The target is a HotDog ACOT-type domain-containing protein. The site spans several strands, a neighbouring helix and loops, mixing hydrophobic patches with charged side chains.

Target sequence: MNSPLIKYSQIVMPQDANVLNTLFGGQMVSWMDIAAAKAVHRFLKGTPADAALTRAIDAIEFKETVHVGNWVNFESQVTSTGRSSINIQVDAYKETKSVERLLACTARFTFVSVKKSDDGSYLKIEHNKNI

Starting antibody Fv: VH: EVQLVESGGGLIQPGGSLRLSCVVSGFSFIIQEMSWIRQAPGKGLEWVSVILGLIYTDYADSVKGRFTISRDSSQNTLYLQMNSLRAEDTAVYYCAREFGDEYAWGQGTLVTVSS VL: DIQMTQSPSPLSASVGDRVTITCQASQDIGRDLNWYQQKPGKAPKLLIHDATSRQAGVPSRFSGSGSGTDFTFTISSLQPEDIATYYCQQDISFIPTFGGGTKVEIK

Structure prediction before any mutation:
């Protein structure tokens, strides 16, 4: 069973880019983390978890350069789960005036479901949910 | 095979500072949960600090405010900045990372804090 | 802080003996409990994660059981190469805590 595909978009502004107007790789990954978090948030509704933290990001591939003025359209989807872990695939597509949809970056995110304890720290918690 | 190599240990006086490094080889460009763990001579293990995801860090109470964990993903290097060192900070310091539900540990680097 | 109380410490046994080490957590940690082996001069090695799951390459004589607050690590038939210190560790928090360790020695 596939979880819902979650969509999220950003426009590349000058502050997101280097002097050649190319989007910083770190900024791309930060946006992908937000896209993944949106998918995780929806997945965890109705579970005992208060939140989720990004544990790891792997399989990162930068496939195309992205420039100031391009749109980046993110698609994220929960692909598998463990006891407290949630794995999300995130794909980032660039859109320009001549290219409607071109895969620019892909990565796999691992989140861990957590509960906030009385002292403000986070403890891992089983979410008890499968896809 | 992934390997972790710690460096930067040595002898330092109380109140001094050191920066430990942990170089990860066998991968390029990963952002994974990584930790520093220490073991005082003849004593048990103590988890010191963790970094996960892009920005989340946490510390054992014994080192909060004195130690800072950081990562340079472009060089696959984990750091531990240790300030205001005390005699009780004397230990072998290990870095560790998670692969799925596994941890891999380095060989350790010795930090000695004494007058 | 979640405290982990480990017993016995130390432990002496003969080759071939069944060795049992227990670990008690100060609060419910579910199954978020790991067991490590450390030989002198070496980094610790993870043997068991999630209370019961053996790491790849770990011999079947090593096993773990328990949940909640009470956990057990067993070596079904002690071998000479199993002389080491064993640690339990809770993994429910992002700064985990270890038990005090159990040094296993041959009689």
């Amino acid at each position: 069973m596939n979880s819902p595909l979650i969509k999220y978009s950003q426009i590349v502004m000058p502050q997101d880019a280097n002097v050649l107007n190319t989007l910083f790789g770190g900024q791309m990954v930060s946006w992908m983390d937000i896209a993944a978090a949106k998918a995780v948030h929806r997945f965890l509704k109705g579970t005992p978890a208060d939140a989720a933290l990004t544990r790891a990001i792997d399989a990162i591939e930068f496939k195309e350069t992205v420039h100031v003025g391009n749109w980046v359209n993110f698609e994220s989807q929960v692909t598998s789960t463990g006891r407290s872990s949630i794995n999300i695939q995130v794909d980032a597509y660039k859109e320009t005036k001549s290219v409607e949809r071109l895969l620019a970056c892909t990565a796999r995110f691992t989140f861990v479901s957590v509960k906030k304890s009385d002292d403000g720290s986070y403890l891992k918690i089983e979410h008890n949910k499968n896809i | 095979e992934v390997q972790l190599v710690e460096s930067g240990g040595g002898l330092i006086q109380p109140g001094g500072s050191l920066r430990l490094s942990c170089v990860v080889s066998g991968f390029s460009f990963i952002i994974q949960e990584m930790s520093w763990i220490r073991q005082a001579p003849g004593k048990g293990l103590e988890w010191v600090s963790v970094i996960l995801g892009l920005i989340y860090t946490d510390y054992a109470d014994s080192v909060k405010g004195r130690f800072t964990i950081s990562r340079d993903s472009s060089q696959n290097t984990l750091y531990l900045q240790m300030n205001s060192l005390r005699a009780e900070d004397t230990a072998v310091y290990y870095c560790a990372r998670e692969f799925g539900d596994e941890y891999a540990w380095g060989q350790g680097t010795l930090v000695t804090v004494s007058s | 802080d979640i405290q982990m109380t480990q017993s016995p410490s130390p432990l002496s046994a003969s080759v071939g003996d069944r060795v049992t080490i227990t670990c008690q957590a100060s609060q419910d940690i579910g199954r978020d409990l790991n067991w490590y082996q450390q030989k002198p001069g070496k980094a610790p090695k993870l043997l068991i994660h999630d209370a019961t799951s053996r790491q790849a390459g770990v011999p079947s004589r090593f096993s773990g059981s328990g949940s909640g607050t009470d956990f057990t690590f067993t070596i079904s038939s002690l071998q000479p190469e199993d002389i080491a210190t064993y640690y339990c560790q809770q993994d429910i928090s992002f700064i985990p805590t270890f038990g005090g360790g159990t040094k296993v020695e041959i009689k």

The prefixes H: and L: mark the binder's heavy and light chains, unprefixed residues are the target's, and numbering is sequential along each chain. All structures and binding outcomes here are computed rather than measured. Each trial edits the incumbent, the best design so far.

## Trial 1: H:E33W, H:L54H, L:I92S

With H:E33W, H:L54H and L:I92S, predicted affinity falls sharply. In the incumbent, H:Glu33 forms a salt bridge with Arg55, H:Leu54 rests against Ser30, Asp33 and Ile57, and L:Ile92 lies against Leu123. Losing a charge pair and aliphatic packing together could explain the fall, but the variant cannot be placed reliably.

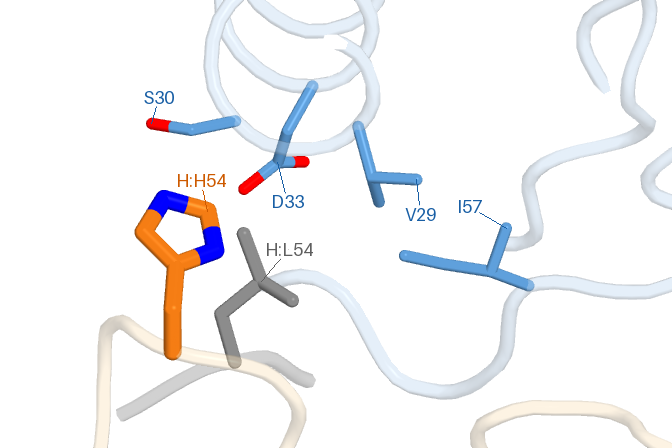
H:L54H beside Val29, Ser30, Asp33 and Ile57, with the old side chain gray, the new one orange and target residues blue. Only one of the repeated predictions is pictured each time, with dashes for its possible hydrogen bonds; the description keeps to bonds found in a majority of the models.

## Trial 2: H:E98Y

Against the incumbent, H:E98Y is a predicted wash. This CDR-H3 position trades its salt bridge with Arg55 for packing against the same arginine, which H:Glu33 now also presses against. The new contacts may offset the lost charge pair. The edit is not kept.

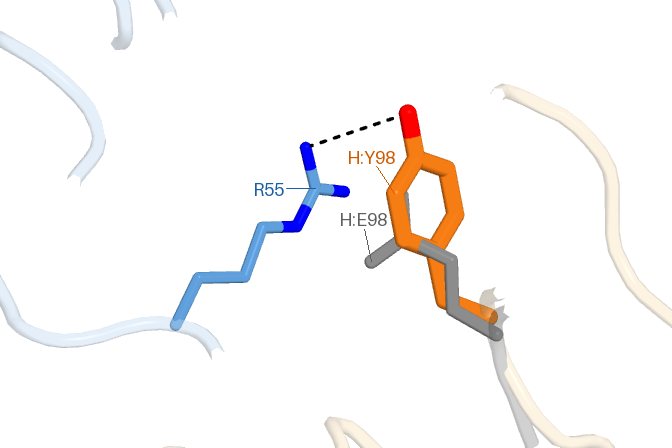
H:E98Y beside Arg55.

## Trial 3: H:L52F, H:Y56A, L:I92L

The binder bearing H:L52F, H:Y56A and L:I92L is expected to hold the target far less well. Beforehand, H:Leu52 leans on Arg55, H:Tyr56 covers Leu53 and Tyr122, and L:Ile92 meets Leu123. Crowding near Arg55 or losing the tyrosine ring might be responsible, but no dependable pose emerges to check either idea.

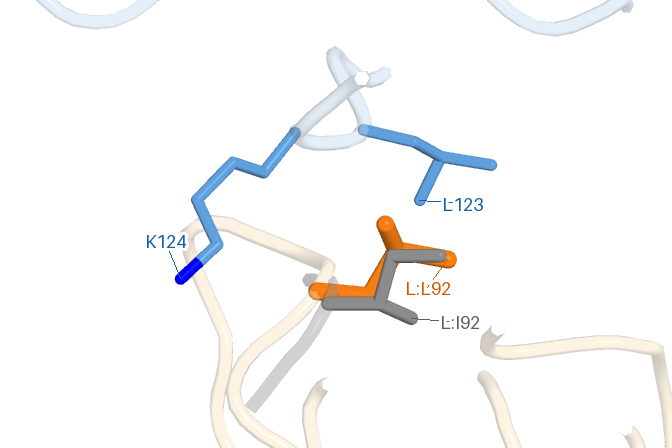
L:I92L beside Leu123 and Lys124.

## Trial 4: L:D32F

For predicted binding, L:D32F is beneficial. The CDR-L1 aspartate pairs with Arg83, whereas the phenylalanine settles against Ser84, Lys124, Ile125 and Glu126. Even charged residues offer nonpolar carbon to a ring, and this broader packing apparently outweighs the salt bridge. The variant becomes the incumbent.

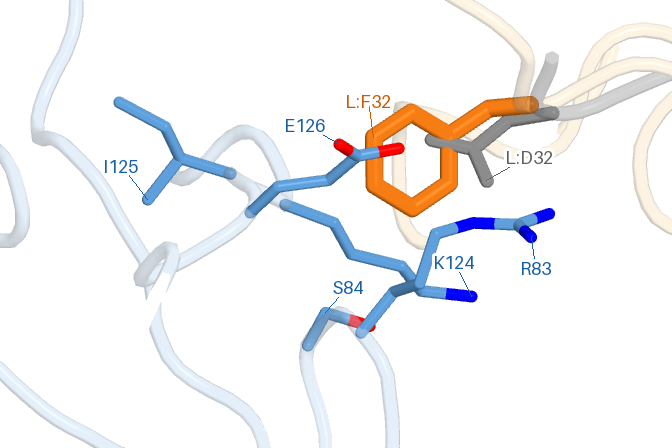
L:D32F among Arg83, Ser84, Lys124, Ile125 and Glu126.

## Trial 5: L:Q27V

L:Q27V leaves computed affinity about where it was. The CDR-L1 glutamine only grazes Leu123, and valine makes no lasting contact, so there seems little to lose here. The incumbent stays.

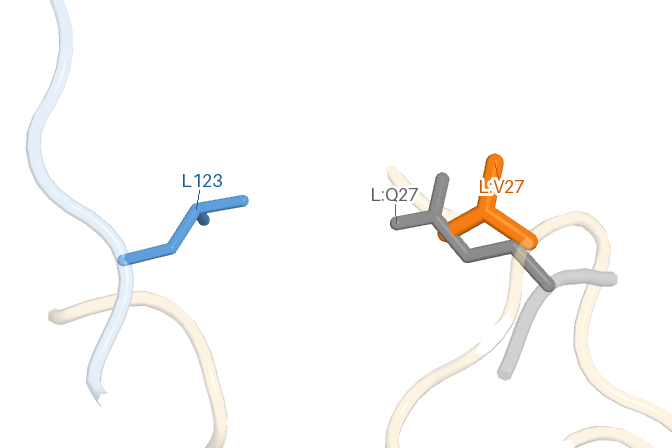
L:Q27V near Leu123.

## Trial 6: H:G53L, H:L54V, L:R31S

With H:G53L, H:L54V and L:R31S, modelled affinity drops steeply. H:Gly53 makes backbone hydrogen bonds with Thr54 and Arg55, while its replacement merely rests on Thr54. H:Val54 loses the leucine's hold on Val29, Ser30, Asp33 and Ile57, L:Ser31 gives up the arginine's salt bridge to Glu126, and H:Phe29 comes off Ile60. CDR-H2 appears unseated, though no edit can be blamed alone.

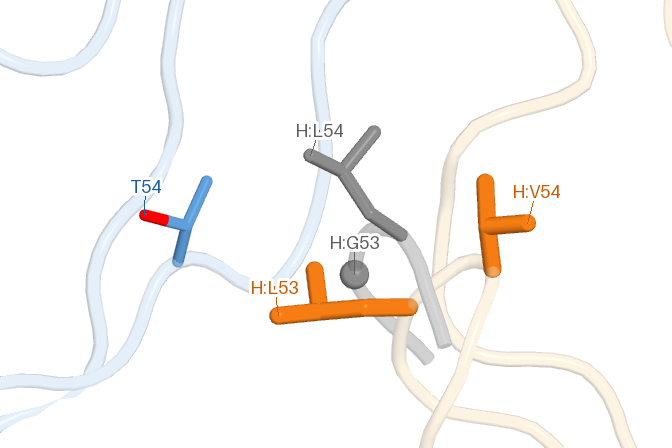
H:L54V and H:G53L near Thr54, with the old binder laid onto the new pose.

## Trial 7: H:L54S, H:Y56L, L:S93Y

The predicted outcome for H:L54S, H:Y56L and L:S93Y is a large loss. A small polar group replaces the leucine lying against the helix, the ring over Leu53 and Tyr122 disappears, and bulk arrives where L:Ser93 brushes Tyr122 and Leu123. Weaker CDR-H2 packing is a plausible cause, but the variant's placement is uncertain.

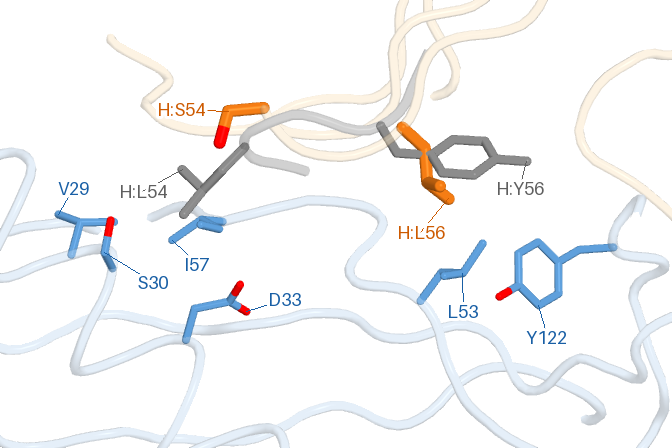
H:L54S and H:Y56L laid onto the earlier design's pose, near Val29, Ser30, Asp33, Leu53, Ile57 and Tyr122.

## Trial 8: H:F29A, L:R31K, L:F94V

Carrying H:F29A, L:R31K and L:F94V, the binder is predicted to stick far worse. In the incumbent, H:Phe29 covers Ile60, and L:Phe94 nestles among Leu53, Val112, Val114, Tyr122 and Lys124. Lysine preserves the charge that L:Arg31 offers Glu126, so the missing rings are the likelier cause, although there is no trustworthy pose to inspect.

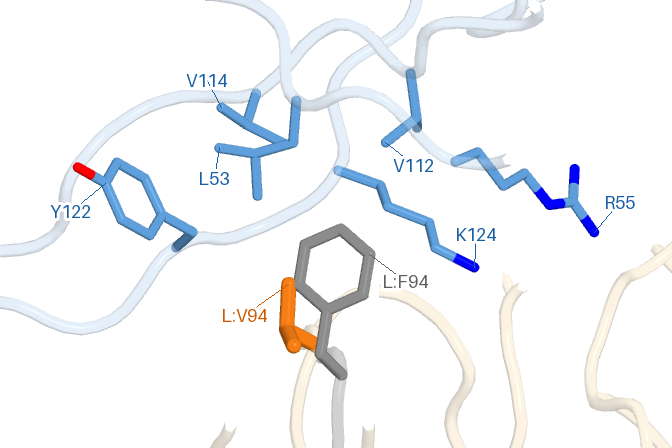
L:F94V among Leu53, Arg55, Val112, Val114, Tyr122 and Lys124.

## Trial 9: L:F32N

For modelled binding, L:F32N is harmful. The ring's contacts with Ser84, Lys124, Ile125 and Glu126 vanish, and asparagine finds no stable partner. As with aspartate, a small polar side chain seems to suit this patch less well, so phenylalanine stays.

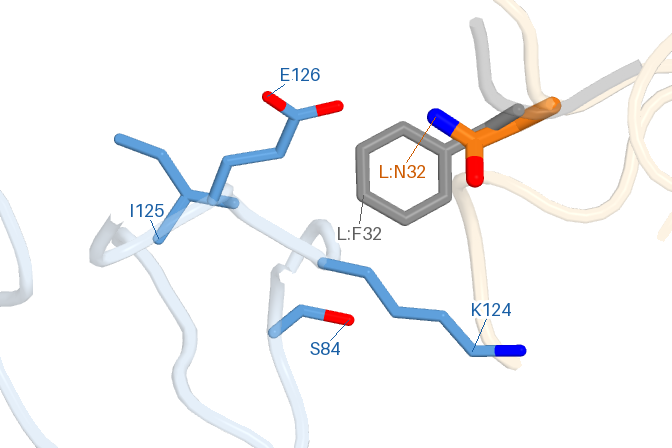
L:F32N beside Ser84, Lys124, Ile125 and Glu126.

## Trial 10: H:I31Y, H:G53E, L:F32D

Together, H:I31Y, H:G53E and L:F32D severely compromise predicted affinity. H:Ile31 holds Ile57 through packing and a backbone hydrogen bond, and H:Gly53 binds the backbone of the same strand. Larger residues may obstruct that approach, while L:F32D undoes the earlier gain. The variant's pose is too uncertain to confirm any obstruction.

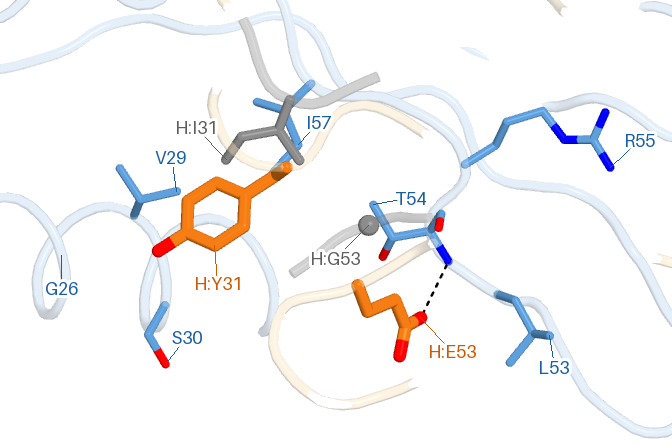
H:I31Y and H:G53E near Val29, Ser30, Thr54, Arg55 and Ile57.

## Trial 11: L:R54L

The L:R54L variant's computed affinity is maintained. Neither side chain at this CDR-L2 position engages the target consistently. Elsewhere, H:Phe99 picks up Ala56 and Thr110, and L:Ile92 closes against Lys124, without evident benefit. The edit is dropped.

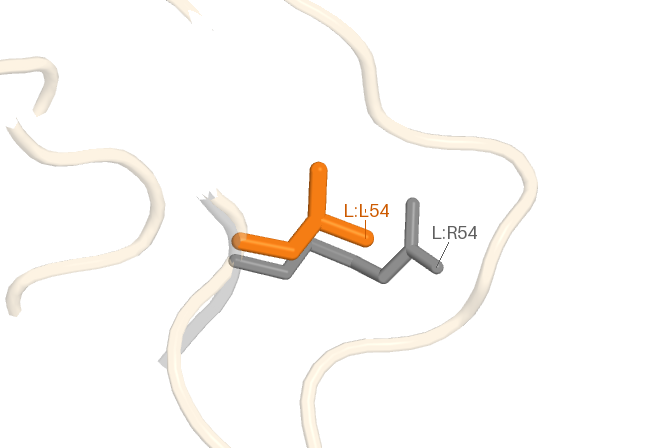
L:R54L, with no target residue close enough to draw.

## Trial 12: H:Y56W

Compared with the incumbent, H:Y56W is predicted to break even. Tryptophan keeps the tyrosine's contact with Leu53 but loses Tyr122, while L:Ile92 gains packing against Lys124. Covering Leu53 may be the ring's main job. Tyrosine is retained.

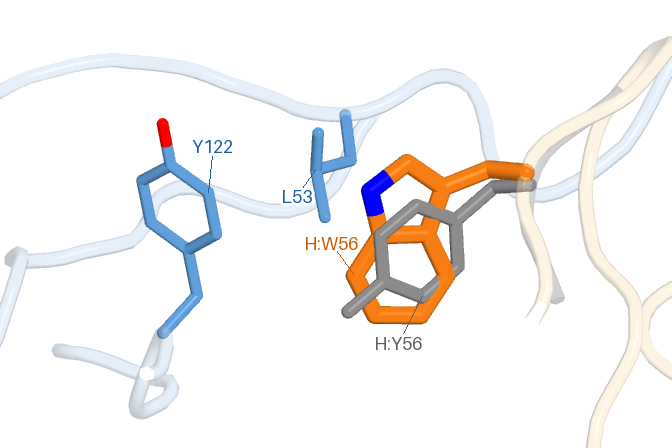
H:Y56W beside Leu53 and Tyr122.

## Trial 13: H:I30M, H:Y56F, L:S93Q

The binder bearing H:I30M, H:Y56F and L:S93Q is expected to stick better, and becomes the incumbent. H:Ile30 rests on Asp58, whereas methionine only skims Ile57. H:Phe56 keeps Leu53 and loses Tyr122. L:Gln93 adds Lys124 to the serine's faint contacts with Tyr122 and Leu123, and L:Ile92 now presses on Lys124. These shifts do not clearly explain the gain, and no single edit earns the credit.

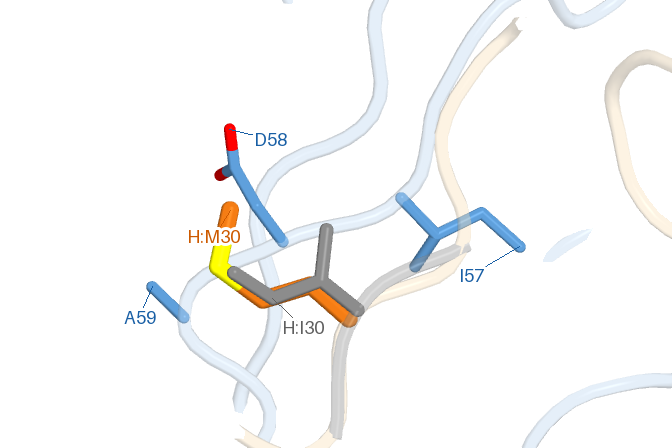
H:I30M beside Ile57, Asp58 and Ala59.

## Trial 14: H:E33R

For predicted binding, H:E33R is very harmful. The CDR-H1 glutamate's salt bridge with Arg55 gives way to a glancing contact between arginines. Turning attraction into repulsion probably explains the loss, despite a salt bridge gained between L:Asp91 and Lys124.

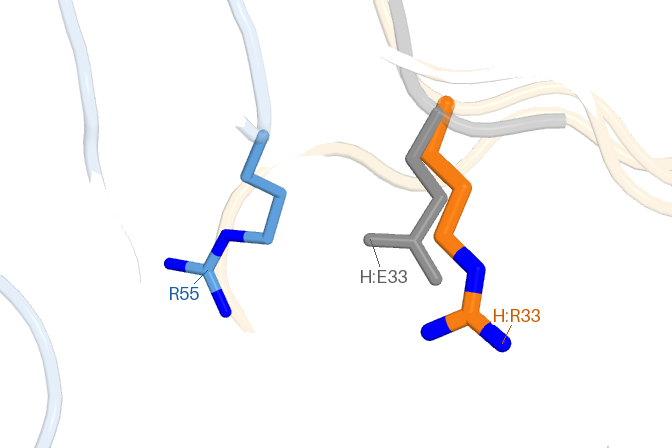
H:E33R beside Arg55.

## Trial 15: H:L52R

H:L52R badly weakens modelled affinity. Leucine lies against Arg55, whereas arginine meets Leu53 and hydrogen-bonds to the Thr54 backbone. Meanwhile H:Gly53 loses its bond to Thr54, H:Leu54 leaves Asp33, and H:Phe56 leaves Leu53. A long, positive side chain near Arg55 seems to disturb much of CDR-H2.

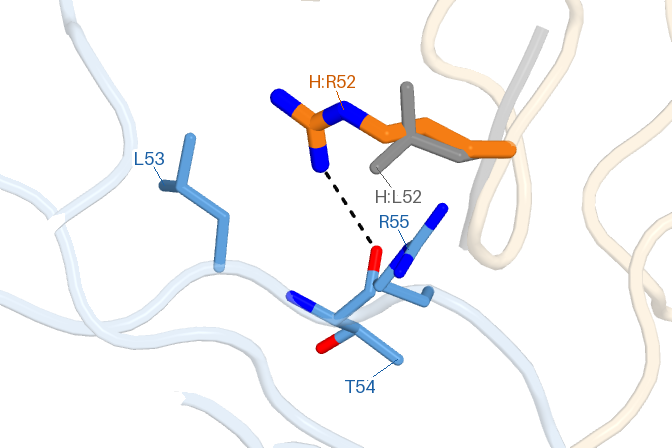
H:L52R beside Leu53, Thr54 and Arg55.

## Trial 16: H:M30S

With H:M30S, predicted affinity holds level. Methionine brushes Ile57, and serine makes similarly light contact with Ile57, Asp58 and Ile60. Nearby, H:Phe29 gains a backbone hydrogen bond with Ile60, H:Ile31 leans on Ile60, and H:Gln32 hydrogen-bonds to Asp58. Methionine appears dispensable, but the incumbent stands.

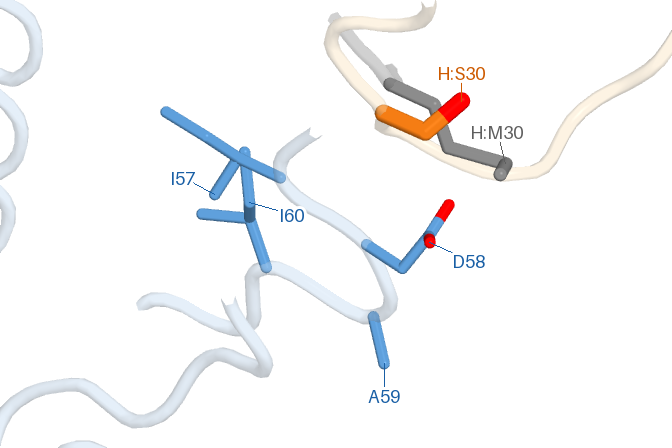
H:M30S beside Ile57, Asp58, Ala59 and Ile60.

## The resulting design

The best design comes from trial 13 and carries H:I30M, H:Y56F, L:D32F and L:S93Q. It is predicted to bind far better than the start, with moderate confidence in the modelled interface.

Final sequence: VH: EVQLVESGGGLIQPGGSLRLSCVVSGFSFMIQEMSWIRQAPGKGLEWVSVILGLIFTDYADSVKGRFTISRDSSQNTLYLQMNSLRAEDTAVYYCAREFGDEYAWGQGTLVTVSS VL: DIQMTQSPSPLSASVGDRVTITCQASQDIGRFLNWYQQKPGKAPKLLIHDATSRQAGVPSRFSGSGSGTDFTFTISSLQPEDIATYYCQQDIQFIPTFGGGTKVEIK

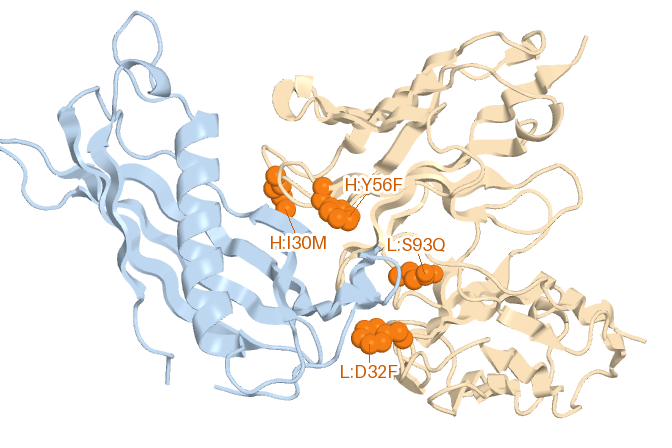
The final complex, with the target pale blue, the binder pale orange and side chains that differ from the start as orange spheres.

## What this target wants

The predictions favor a heavy chain lying close along the strand from Thr54 to Ile57, with backbone hydrogen bonds from H:Ile31 and H:Gly53. Arg55 is well served by an acid at H:33 and leucine at H:52. On the light chain, they favor an aromatic ring at L:32, against Ser84 and Lys124 to Glu126.

They also point to leucine at H:54 against the helix, a ring at H:56 over Leu53, and phenylalanines at H:29 and L:94, though the losses supporting these choices come only from combined edits. L:27, L:54, H:30 and H:98 tolerate the replacements tried.

For predicted binding, avoid arginine facing Arg55, small polar residues at L:32 and, more tentatively, added bulk at H:53 or trimming several hydrophobic contacts at once.